A binder for a MerR-type helix-turn-helix protein, worked one candidate at a time

The target is the HTH merR-type domain-containing protein from Alphaproteobacteria; the sequence used may be one domain of it.

Target sequence: MSQLSIGALAKATDVKVTTIRFYEQIGLLPQPSRAANDRRIYDERTLSRLAFIKHARQLGFAVDAIRTLLQLSDDPEQPCEQANILAAEQLAAVDSKIARLQALRGELQRVVSAACQGRVSDCRVIEVLSDHRHCGGEHDAPAPLAS

Starting binder, the first reference: MSKKELLEAAIKVADANGLSEEMGHIALIGAEDYLDGDPDASELEADFKEDGVDVKEFIRQLKEELQ

The two are predicted to dock like this:
Amino acid sequence: MSQLSIGALAKATDVKVTTIRFYEQIGLLPQPSRAANDRRIYDERTLSRLAFIKHARQLGFAVDAIRTLLQLSDDPEQPCEQANILAAEQLAAVDSKIARLQALRGELQRVVSAACQGRVSDCRVIEVLSDHRHCGGEHDAPAPLAS
Amino acid sequence: MSKKELLEAAIKVADANGLSEEMGHIALIGAEDYLDGDPDASELEADFKEDGVDVKEFIRQLKEELQ
Repeated sequence: MSQLSIGALAKATDVKVTTIRFYEQIGLLPQPSRAANDRRIYDERTLSRLAFIKHARQLGFAVDAIRTLLQLSDDPEQPCEQANILAAEQLAAVDSKIARLQALRGELQRVVSAACQGRVSDCRVIEVLSDHRHCGGEHDAPAPLAS
Repeated sequence: MSKKELLEAAIKVADANGLSEEMGHIALIGAEDYLDGDPDASELEADFKEDGVDVKEFIRQLKEELQ
């Protein structure tokens, strides 16, 4: 059974050390054991749990949903109905985002297809970017840097 | 001071710096670890630096918010 430092755990899962500490403080990960020098040590179970959390976050599950999914995963004899409900809700949320992104893609396609030949003063791309009111549908701000 | 009030202050500091609420919570955890002399603090500080967060400056702003 290998013992991992927090840095090694972060590298193995591609999850930042700060995010691992966050998950510990909000209870998604257990508090780790400590080595003699008081550094945190982690095992394969924690590595697997963190990978599970990372994957669920990539699918867009909120922390509370992830907490429920982890509780269900910890007791495999429970009925999976609640997990199926959470997954269906997340699928619906994903479908809504896809629809919004497809609308944005369509708007950008029209802008690109109308792109002028010649001067910037006649350029549809510049015109659309200069007039903030042309963003008809709500689209989200650029993704945050944290993950 | 309650944990709730401390978190609310951290969220305000994060917002003032263009960071999300989640990043404010994460930064608070990192600040606490730094102040407590956590043996893994150097690894936490390195991650914050990659994200453009100066832990010492965050602590300074947090202290101002709590005054």

The structures and binding outcomes below are all computed, not measured, and would need experiments to confirm them.

The first candidate carries three mutations in the binder: H to Q at position 25, D to N at position 40 and E to Y at position 43. In the reference, H25 in helix 2 rests against the target's F22. D40 in helix 3 touches I6, forms salt bridges with R39 and R40, and its side chain hydrogen-bonds to the backbone of R40. E43, also in helix 3, lies against V17. What do these mutations do to the binder's affinity for the target?

Result: They are predicted to lower it, by a large margin, and the reference stays as it was. The model finds no dependable placement for this candidate, so there are no new contacts to read. One plausible contributor is N40, which has no negative charge to offer R39 and R40, but with three mutations made together the blame can't be assigned.

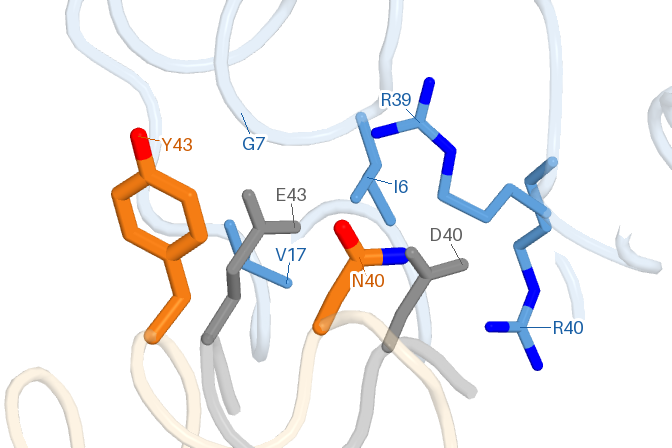
Close-up of D40N and E43Y, with the old side chains gray, the new ones orange and the target's I6, G7, V17, R39 and R40 blue. In every panel, a dashed line is a polar contact in that particular model; the discussion ignores those that don't recur across predictions.

The next candidate combines E to A at position 8 with E to F at position 43. E8 sits in helix 1 and has no steady contact with the target. E43 lies against the target's V17. Classify the variant as affinity-enhancing, affinity-reducing or neutral toward the target.

Result: Affinity-enhancing, by prediction. The candidate becomes the new reference, so A8 and F43 are carried forward. A8 still touches nothing on the target, while F43 now covers I6, G7 and V17. A large nonpolar ring probably suits I6 and V17 better than a charged glutamate does, though no variant tests F43 without A8.

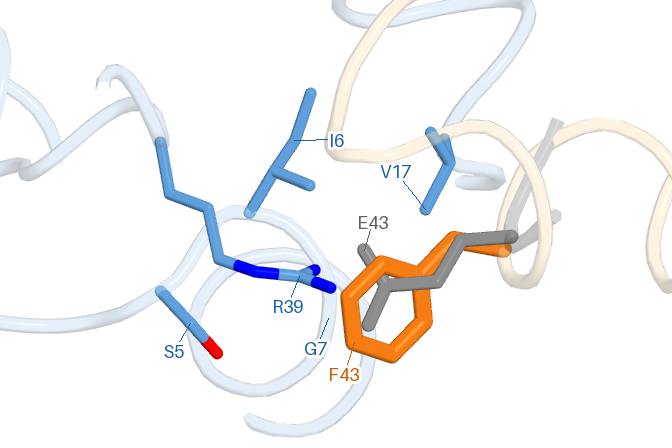
Close-up of E43F, with the target's S5, I6, G7, V17 and R39.

Now take P to S at position 39, L to F at position 44 and D to H at position 47. P39, in the loop before helix 3, touches the target's D38 and R39 and makes a backbone hydrogen bond to R39. L44 lies against V17, T18 and R21. D47 touches K16 and T18, and its side chain hydrogen-bonds to the backbone of V17 and T18. Does this variant bind the target more tightly than the reference does?

Result: No, it is predicted to bind less tightly, and the reference is kept. S39 now holds on to the target's D38 alone, through contact and a side-chain hydrogen bond to its backbone. F44 reaches I6, V17, R21 and R40. H47 touches only V17. Elsewhere, the binder's D38 gains a salt bridge with R34 and D51 a hydrogen bond to T18, while I26 loses T18 and D40 loses I6. The hydrogen bonds lost with D47 may be part of the cost, but the three mutations aren't separated.

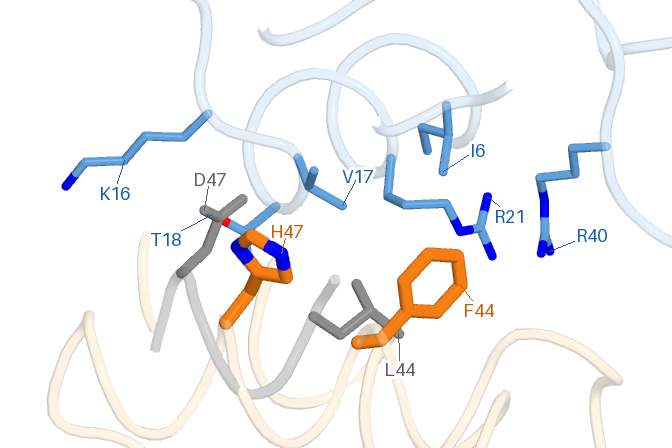
Close-up of L44F and D47H, with the target's I6, K16, V17, T18, R21 and R40.

The next pair is D to V at position 47 and E to Q at position 50, both in helix 3. D47 touches K16 and T18 and hydrogen-bonds to the backbone of V17 and T18. E50 has only a slight contact with K16. What would you expect if both were applied to the binder and then tested against the target?

Result: Expect much weaker binding, according to the model. The reference is unchanged. The candidate has no reliable predicted placement, and so no contacts to compare. Valine's side chain cannot hydrogen-bond, which probably matters where D47 did so twice; what E50Q adds to the loss is unknown.

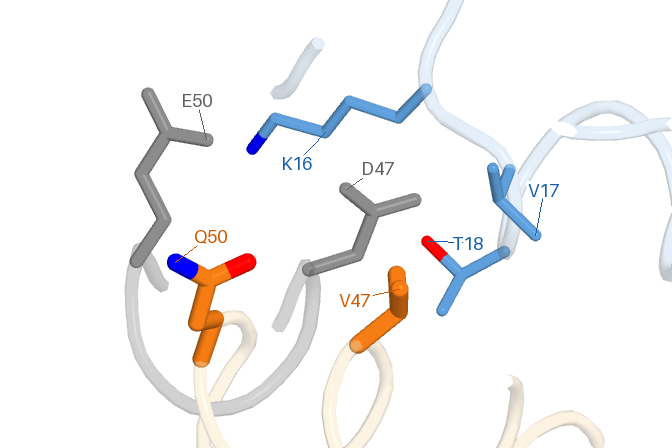
Close-up of D47V and E50Q, with the target's K16, V17 and T18.

Next come I to L at position 26 and F to R at position 43. I26, in helix 2, sits against the target's T18 and F22. F43 covers I6, G7 and V17. Might this variant be expected to bind the target more poorly?

Result: Yes, much poorer binding is predicted, and the reference stays. The model can't settle on how this candidate would sit. Arginine brings positive charge to a part of the target that already has R39 and R40, which is a likely problem. I26L is a milder change on paper, but it was not tested alone.

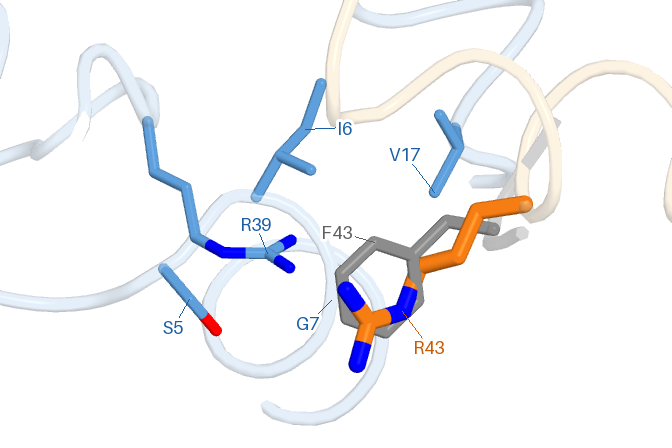
Close-up of F43R, with the target's S5, I6, G7, V17 and R39.

Three mutations follow: L to K at position 6, D to N at position 36 and L to E at position 44. L6 in helix 1 and D36 in helix 2 have no steady contact with the target. L44 in helix 3 lies against V17, T18 and R21. What do these mutations do to the binder's affinity for the target?

Result: They are predicted to raise it. This is the new reference, with K6, N36 and E44 carried forward. The binder shifts on the target, and none of the three new side chains makes a steady contact. D40 now lies against R39 and R40, and S42 against V17, but F43 loses I6, G7 and V17. These contacts don't explain the gain, and nothing shows which mutation is responsible.

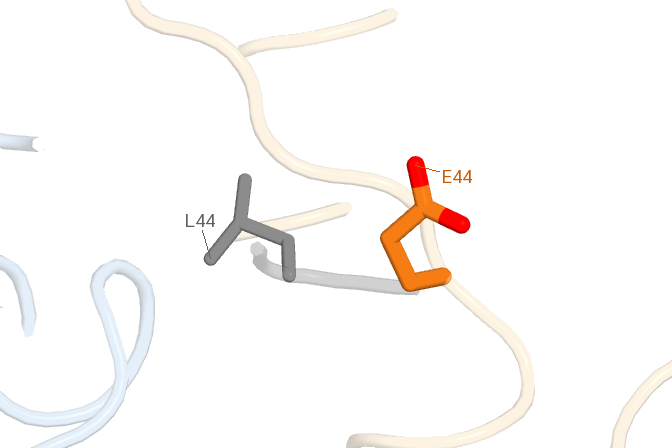
Close-up of L44E, with the old binder laid onto the new pose; no target residue is near enough to be drawn.

The next candidate has E to P at position 22, D to N at position 33 and D to E at position 38. E22 in helix 2 touches the target's F22 and forms a salt bridge with R57. D33, also in helix 2, forms one with R21. The binder's D38, in the loop, forms one with R40. Classify the variant as affinity-enhancing, affinity-reducing or neutral toward the target.

Result: Affinity-reducing, and strongly so, by prediction. The reference is kept. No trustworthy placement emerges. E22P and D33N each remove a negative charge that faced an arginine, a reasonable suspect for the loss. D38E keeps its charge, but the three effects can't be told apart here.

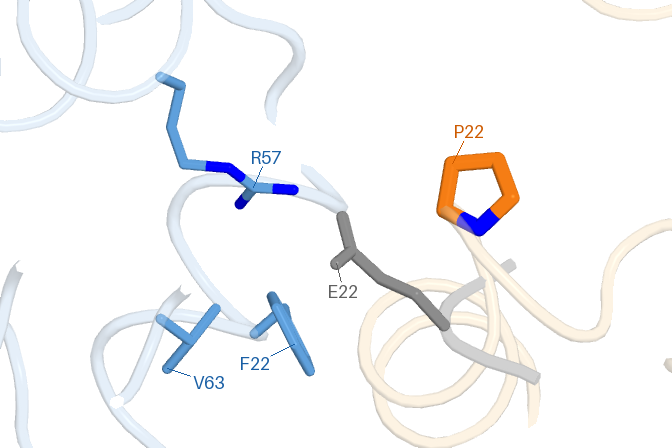
Close-up of E22P, with the variant laid onto the earlier design's pose and the target's F22, R57 and V63.

Now two neighbors in helix 2 change: I to S at position 29 and G to S at position 30. I29 lies against the target's R21, F22 and Q25. G30 only grazes T18. Does this variant bind the target more tightly than the reference does?

Result: No, it is predicted to bind far less tightly, so the reference stands. The model is left without a clear position for the binder. Serine is smaller and more polar than isoleucine, so it probably makes a poor partner for the ring of F22. G30S may also contribute.

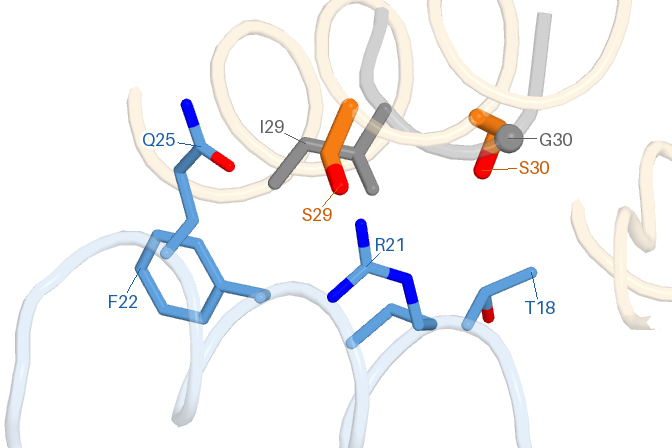
Close-up of I29S and G30S, with the target's T18, R21, F22 and Q25.

Next, E to R at position 22 is paired with G to E at position 30. E22 touches the target's F22 and forms a salt bridge with R57. G30 grazes T18. What would you expect if both were applied to the binder and then tested against the target?

Result: Expect much weaker binding, the model suggests. The reference does not change. Again the predicted placement is too uncertain to yield contacts. R22 would set a positive charge near the positive R57, where the reference has an attraction, and that is a likely cost. G30E, which puts a large charged side chain where there was none, isn't ruled out.

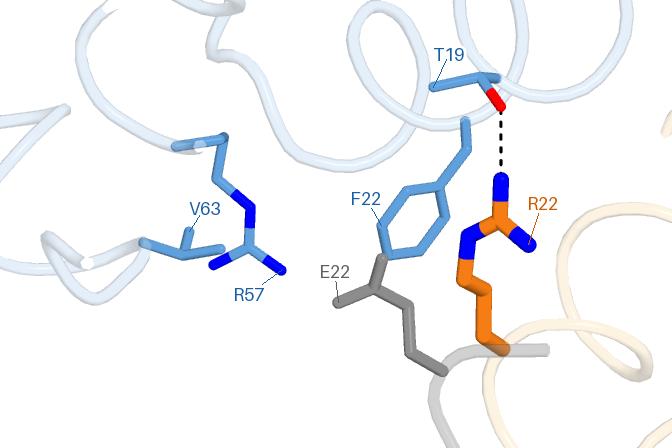
Close-up of E22R, with the target's T19, F22, R57 and V63.

The next candidate makes G to A at position 30 and F to L at position 48. G30 grazes the target's T18. F48, in helix 3, has no steady contact in the reference. Might this variant be expected to bind the target more poorly?

Result: No; it is predicted to bind better. It becomes the reference, with A30 and L48 carried forward. A30 has no steady contact, while L48 now lies against T18. F43 regains I6 and G7, and the binder's D38 adds a salt bridge with R34. In exchange, D40 no longer lies against R40, though its salt bridge remains, and S42 loses V17. The recovered nonpolar contact at F43 may account for some of the gain, but the two mutations were made together.

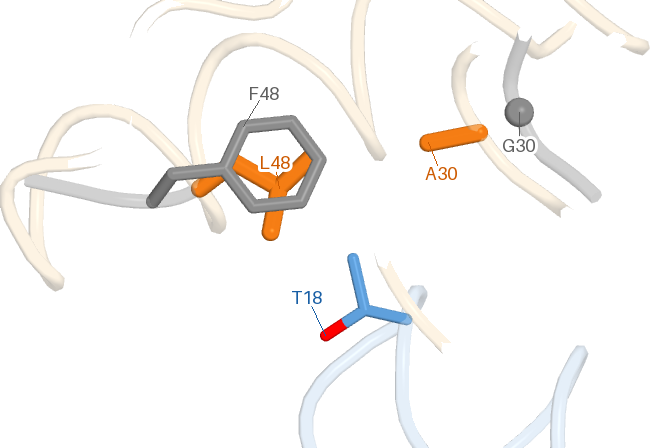
Close-up of F48L and G30A, with the old binder laid onto the new pose and the target's T18.

Take D to N at position 38 together with D to S at position 47. The binder's D38 forms salt bridges with R34 and R40. D47 touches K16 and T18 and hydrogen-bonds to the backbone of V17 and T18. What do these mutations do to the binder's affinity for the target?

Result: They are predicted to lower it greatly, and the reference stays. N38 keeps only a hydrogen bond to R40. S47 keeps contact with T18 and a hydrogen bond to it, but loses K16 and V17. E44 gains a salt bridge with R21 and lets go of T18, while E22 loses its salt bridge with R57. The missing charge opposite R34 and R40 is a probable factor, alongside the reduced hold at position 47.

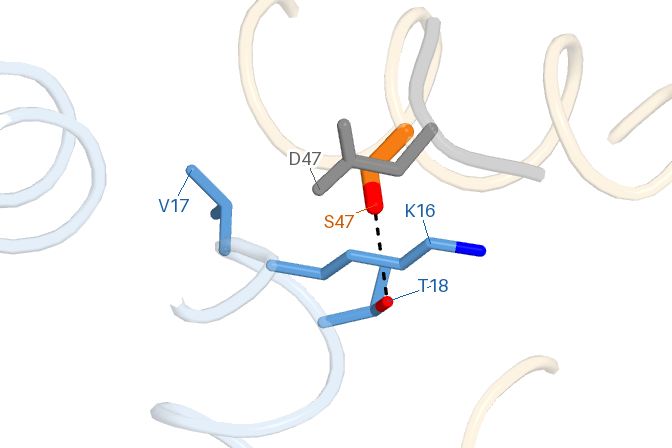
Close-up of D47S, with the target's K16, V17 and T18.

The next pair is E to Y at position 22 and D to L at position 33. E22 touches the target's F22 and forms a salt bridge with R57; D33 forms one with R21. Classify the variant as affinity-enhancing, affinity-reducing or neutral toward the target.

Result: Affinity-reducing by a wide margin, as modelled. The reference is retained. The prediction gives no firm placement. Both mutations swap a negative side chain for an uncharged one opposite an arginine, which likely weakens the attraction, though the share due to each is unknown.

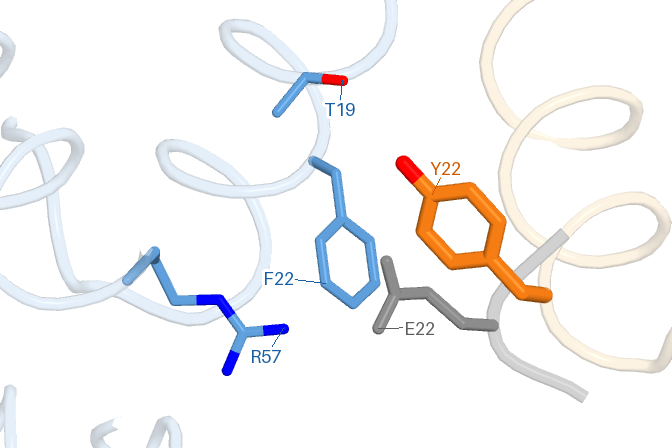
Close-up of E22Y, with the target's T19, F22 and R57.

Now E to F at position 22 is combined with P to D at position 39. The binder's E22 touches the target's F22 and forms a salt bridge with R57. P39 touches the target's D38 and R39 and makes a backbone hydrogen bond to R39. Does this variant bind the target more tightly than the reference does?

Result: No, less tightly, by prediction, and the reference is kept. The binder's new F22 still lies against the target's own F22 but has no salt bridge with R57. D39 keeps its backbone hydrogen bond and its contact with R39, and loses the target's D38. The lost charge pairing with R57 is a likely reason, with P39D a possible second one.

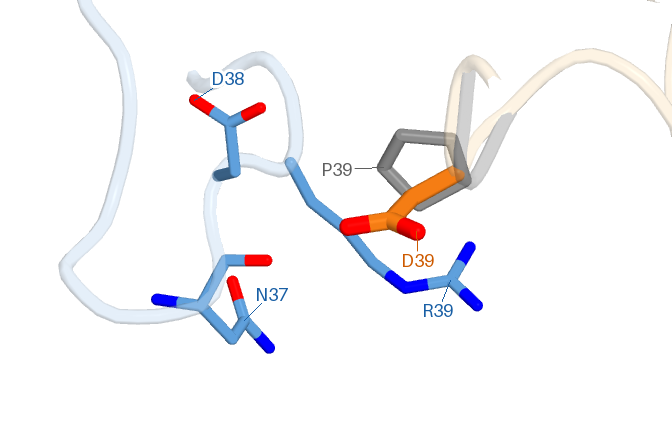
Close-up of P39D, with the target's N37, D38 and R39.

The next candidate has D to K at position 38 and E to L at position 44. The binder's D38 forms salt bridges with R34 and R40. E44 touches T18 and R21. What would you expect if both were applied to the binder and then tested against the target?

Result: Expect far weaker binding, on the model's estimate. The reference stays. K38 has no steady contact. L44 does touch V17, T18 and R21, but I29 loses R21 and F22, and P39 loses its backbone hydrogen bond to R39. Lysine is positive, like R34 and R40, so repulsion probably replaces attraction at position 38. The extra contact at L44 doesn't rescue the candidate.

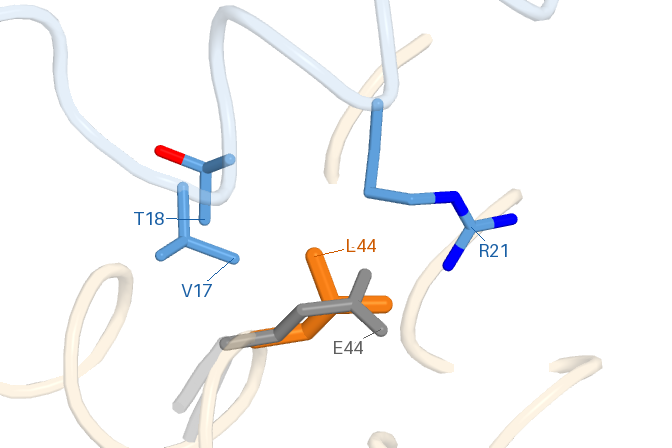
Close-up of E44L, with the target's V17, T18 and R21.

Three mutations come next: D to K at position 33, D to E at position 38 and P to D at position 39. D33 forms a salt bridge with R21, and the binder's D38 forms them with R34 and R40. P39 touches the target's D38 and R39 and makes a backbone hydrogen bond to R39. Might this variant be expected to bind the target more poorly?

Result: Yes, much poorer binding is predicted, and the reference is unchanged. No confident arrangement is found. K33 would face R21 with a like charge, a likely source of trouble, but the other two mutations can't be cleared on this evidence.

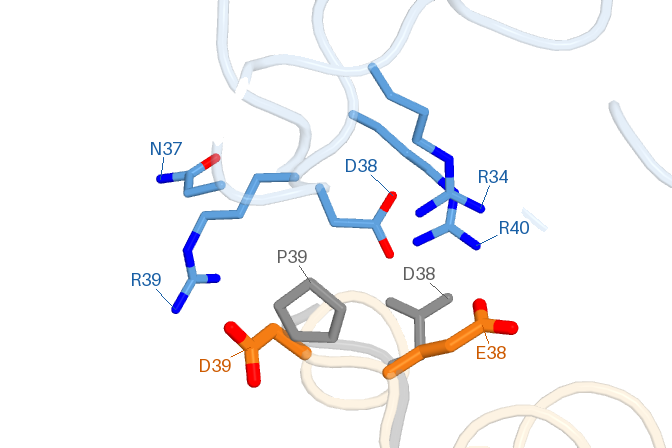
Close-up of P39D and D38E, with the variant laid onto the earlier design's pose and the target's R34, N37, D38, R39 and R40.

The next candidate pairs K to R at position 3 with D to E at position 38. K3, in helix 1, has no steady contact with the target. The binder's D38 forms salt bridges with R34 and R40. What do these mutations do to the binder's affinity for the target?

Result: Nothing meaningful; affinity is predicted to hold about steady, and the reference is kept. R3 just reaches Q25. E38 keeps both salt bridges, although its negative charge now lies close to the target's own D38. Keeping the negative charge at position 38 probably explains why so little changes.

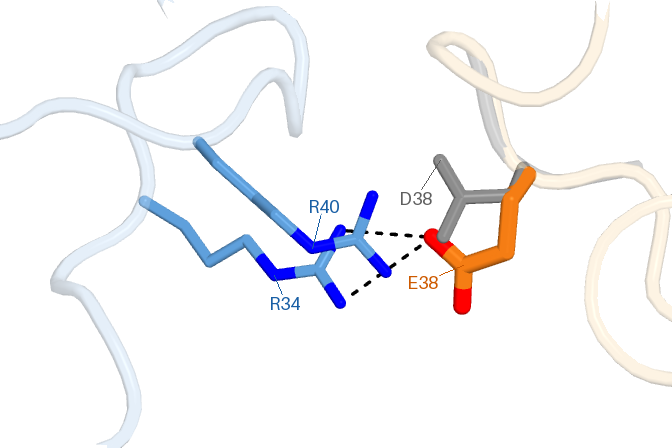
Close-up of D38E, with the target's R34 and R40.

Now consider K to Y at position 3 and P to L at position 39. K3 has no steady contact. P39 touches the target's D38 and R39 and makes a backbone hydrogen bond to R39. Classify the variant as affinity-enhancing, affinity-reducing or neutral toward the target.

Result: Neutral, or close to it, by prediction. The reference stays. Y3 lies against Q25, and E44 gains a salt bridge with R21. L39 keeps the backbone hydrogen bond and the contact with R39 but loses the target's D38. Leucine is nonpolar, as proline is, which may be why the loop tolerates it. The added contacts bring no clear predicted benefit.

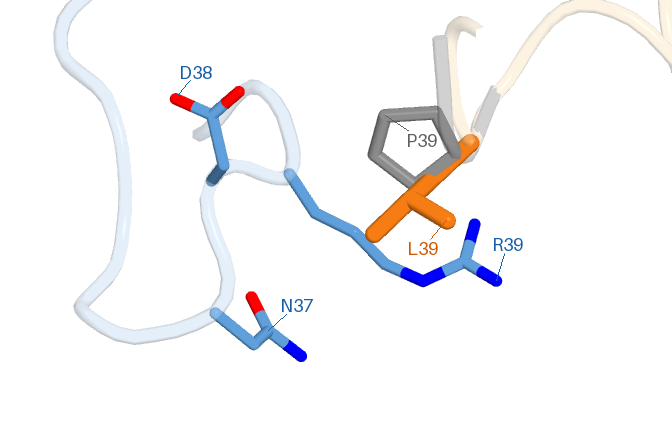
Close-up of P39L, with the target's N37, D38 and R39.

Another candidate has F to E at position 43 and L to F at position 48, both in helix 3. F43 covers the target's I6, G7 and V17. L48 lies against T18. Does this variant bind the target more tightly than the reference does?

Result: No, it is predicted to bind less tightly, and the reference remains. E43 touches only V17, F48 still touches T18, and D47 adds a contact with V17. Glutamate is a poorer match than phenylalanine for nonpolar I6, which likely accounts for part of the loss; L48F may add to it.

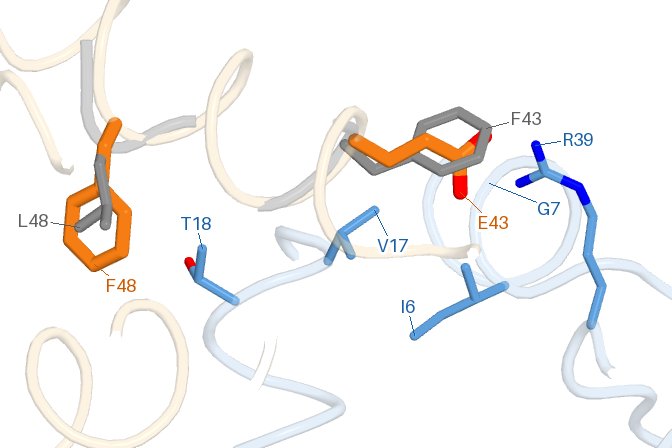
Close-up of F43E and L48F, with the target's I6, G7, V17, T18 and R39.

That was the last candidate, so the overall best is the one that introduced G30A and F48L. It differs from the starting binder by L6K, E8A, G30A, D36N, E43F, L44E and F48L, and is predicted to bind far better than the start.

Final binder: MSKKEKLAAAIKVADANGLSEEMGHIALIAAEDYLNGDPDASFEEADLKEDGVDVKEFIRQLKEELQ

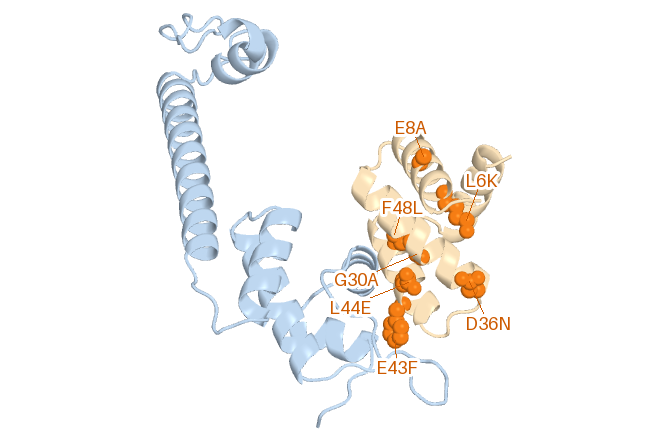
The whole final complex, with the target pale blue, the binder pale orange and the side chains that differ from the start shown as orange spheres.

What does this target want from a binder? The predictions favor negative side chains facing its many positive ones. E22 pairs with R57, D33 with R21, the binder's D38 with R34 and R40, and D40 with R39 and R40. Every replacement tried at 22, 33 and 40 came in a candidate predicted to be worse, though always alongside other mutations. At position 38 the charge seems to matter more than the length: glutamate held steady in one pairing, while asparagine and lysine appeared only in candidates predicted to be much weaker.

Position 47 favors aspartate, which hydrogen-bonds to the backbone of V17 and T18; histidine, valine and serine all came with predicted losses. Position 43 favors phenylalanine against I6, G7 and V17, with glutamate predicted to be weaker and arginine and tyrosine seen only in combinations that fared much worse. Positions 26 and 29 favor isoleucine near the target's F22, on thinner evidence. Leucine at 48 looks better than phenylalanine, but never in isolation. Position 39 accepts proline or leucine, while serine and aspartate came with predicted losses. Position 44 is unsettled: glutamate arrived with a predicted gain that its contacts don't explain.

What to avoid, by these predictions, is positive charge facing the target's arginines, loss of the acidic side chains that pair with them, and polar replacements where the binder covers I6, V17 or F22. An added contact at the edge, such as Y3 on Q25, does not by itself bring a predicted gain in affinity.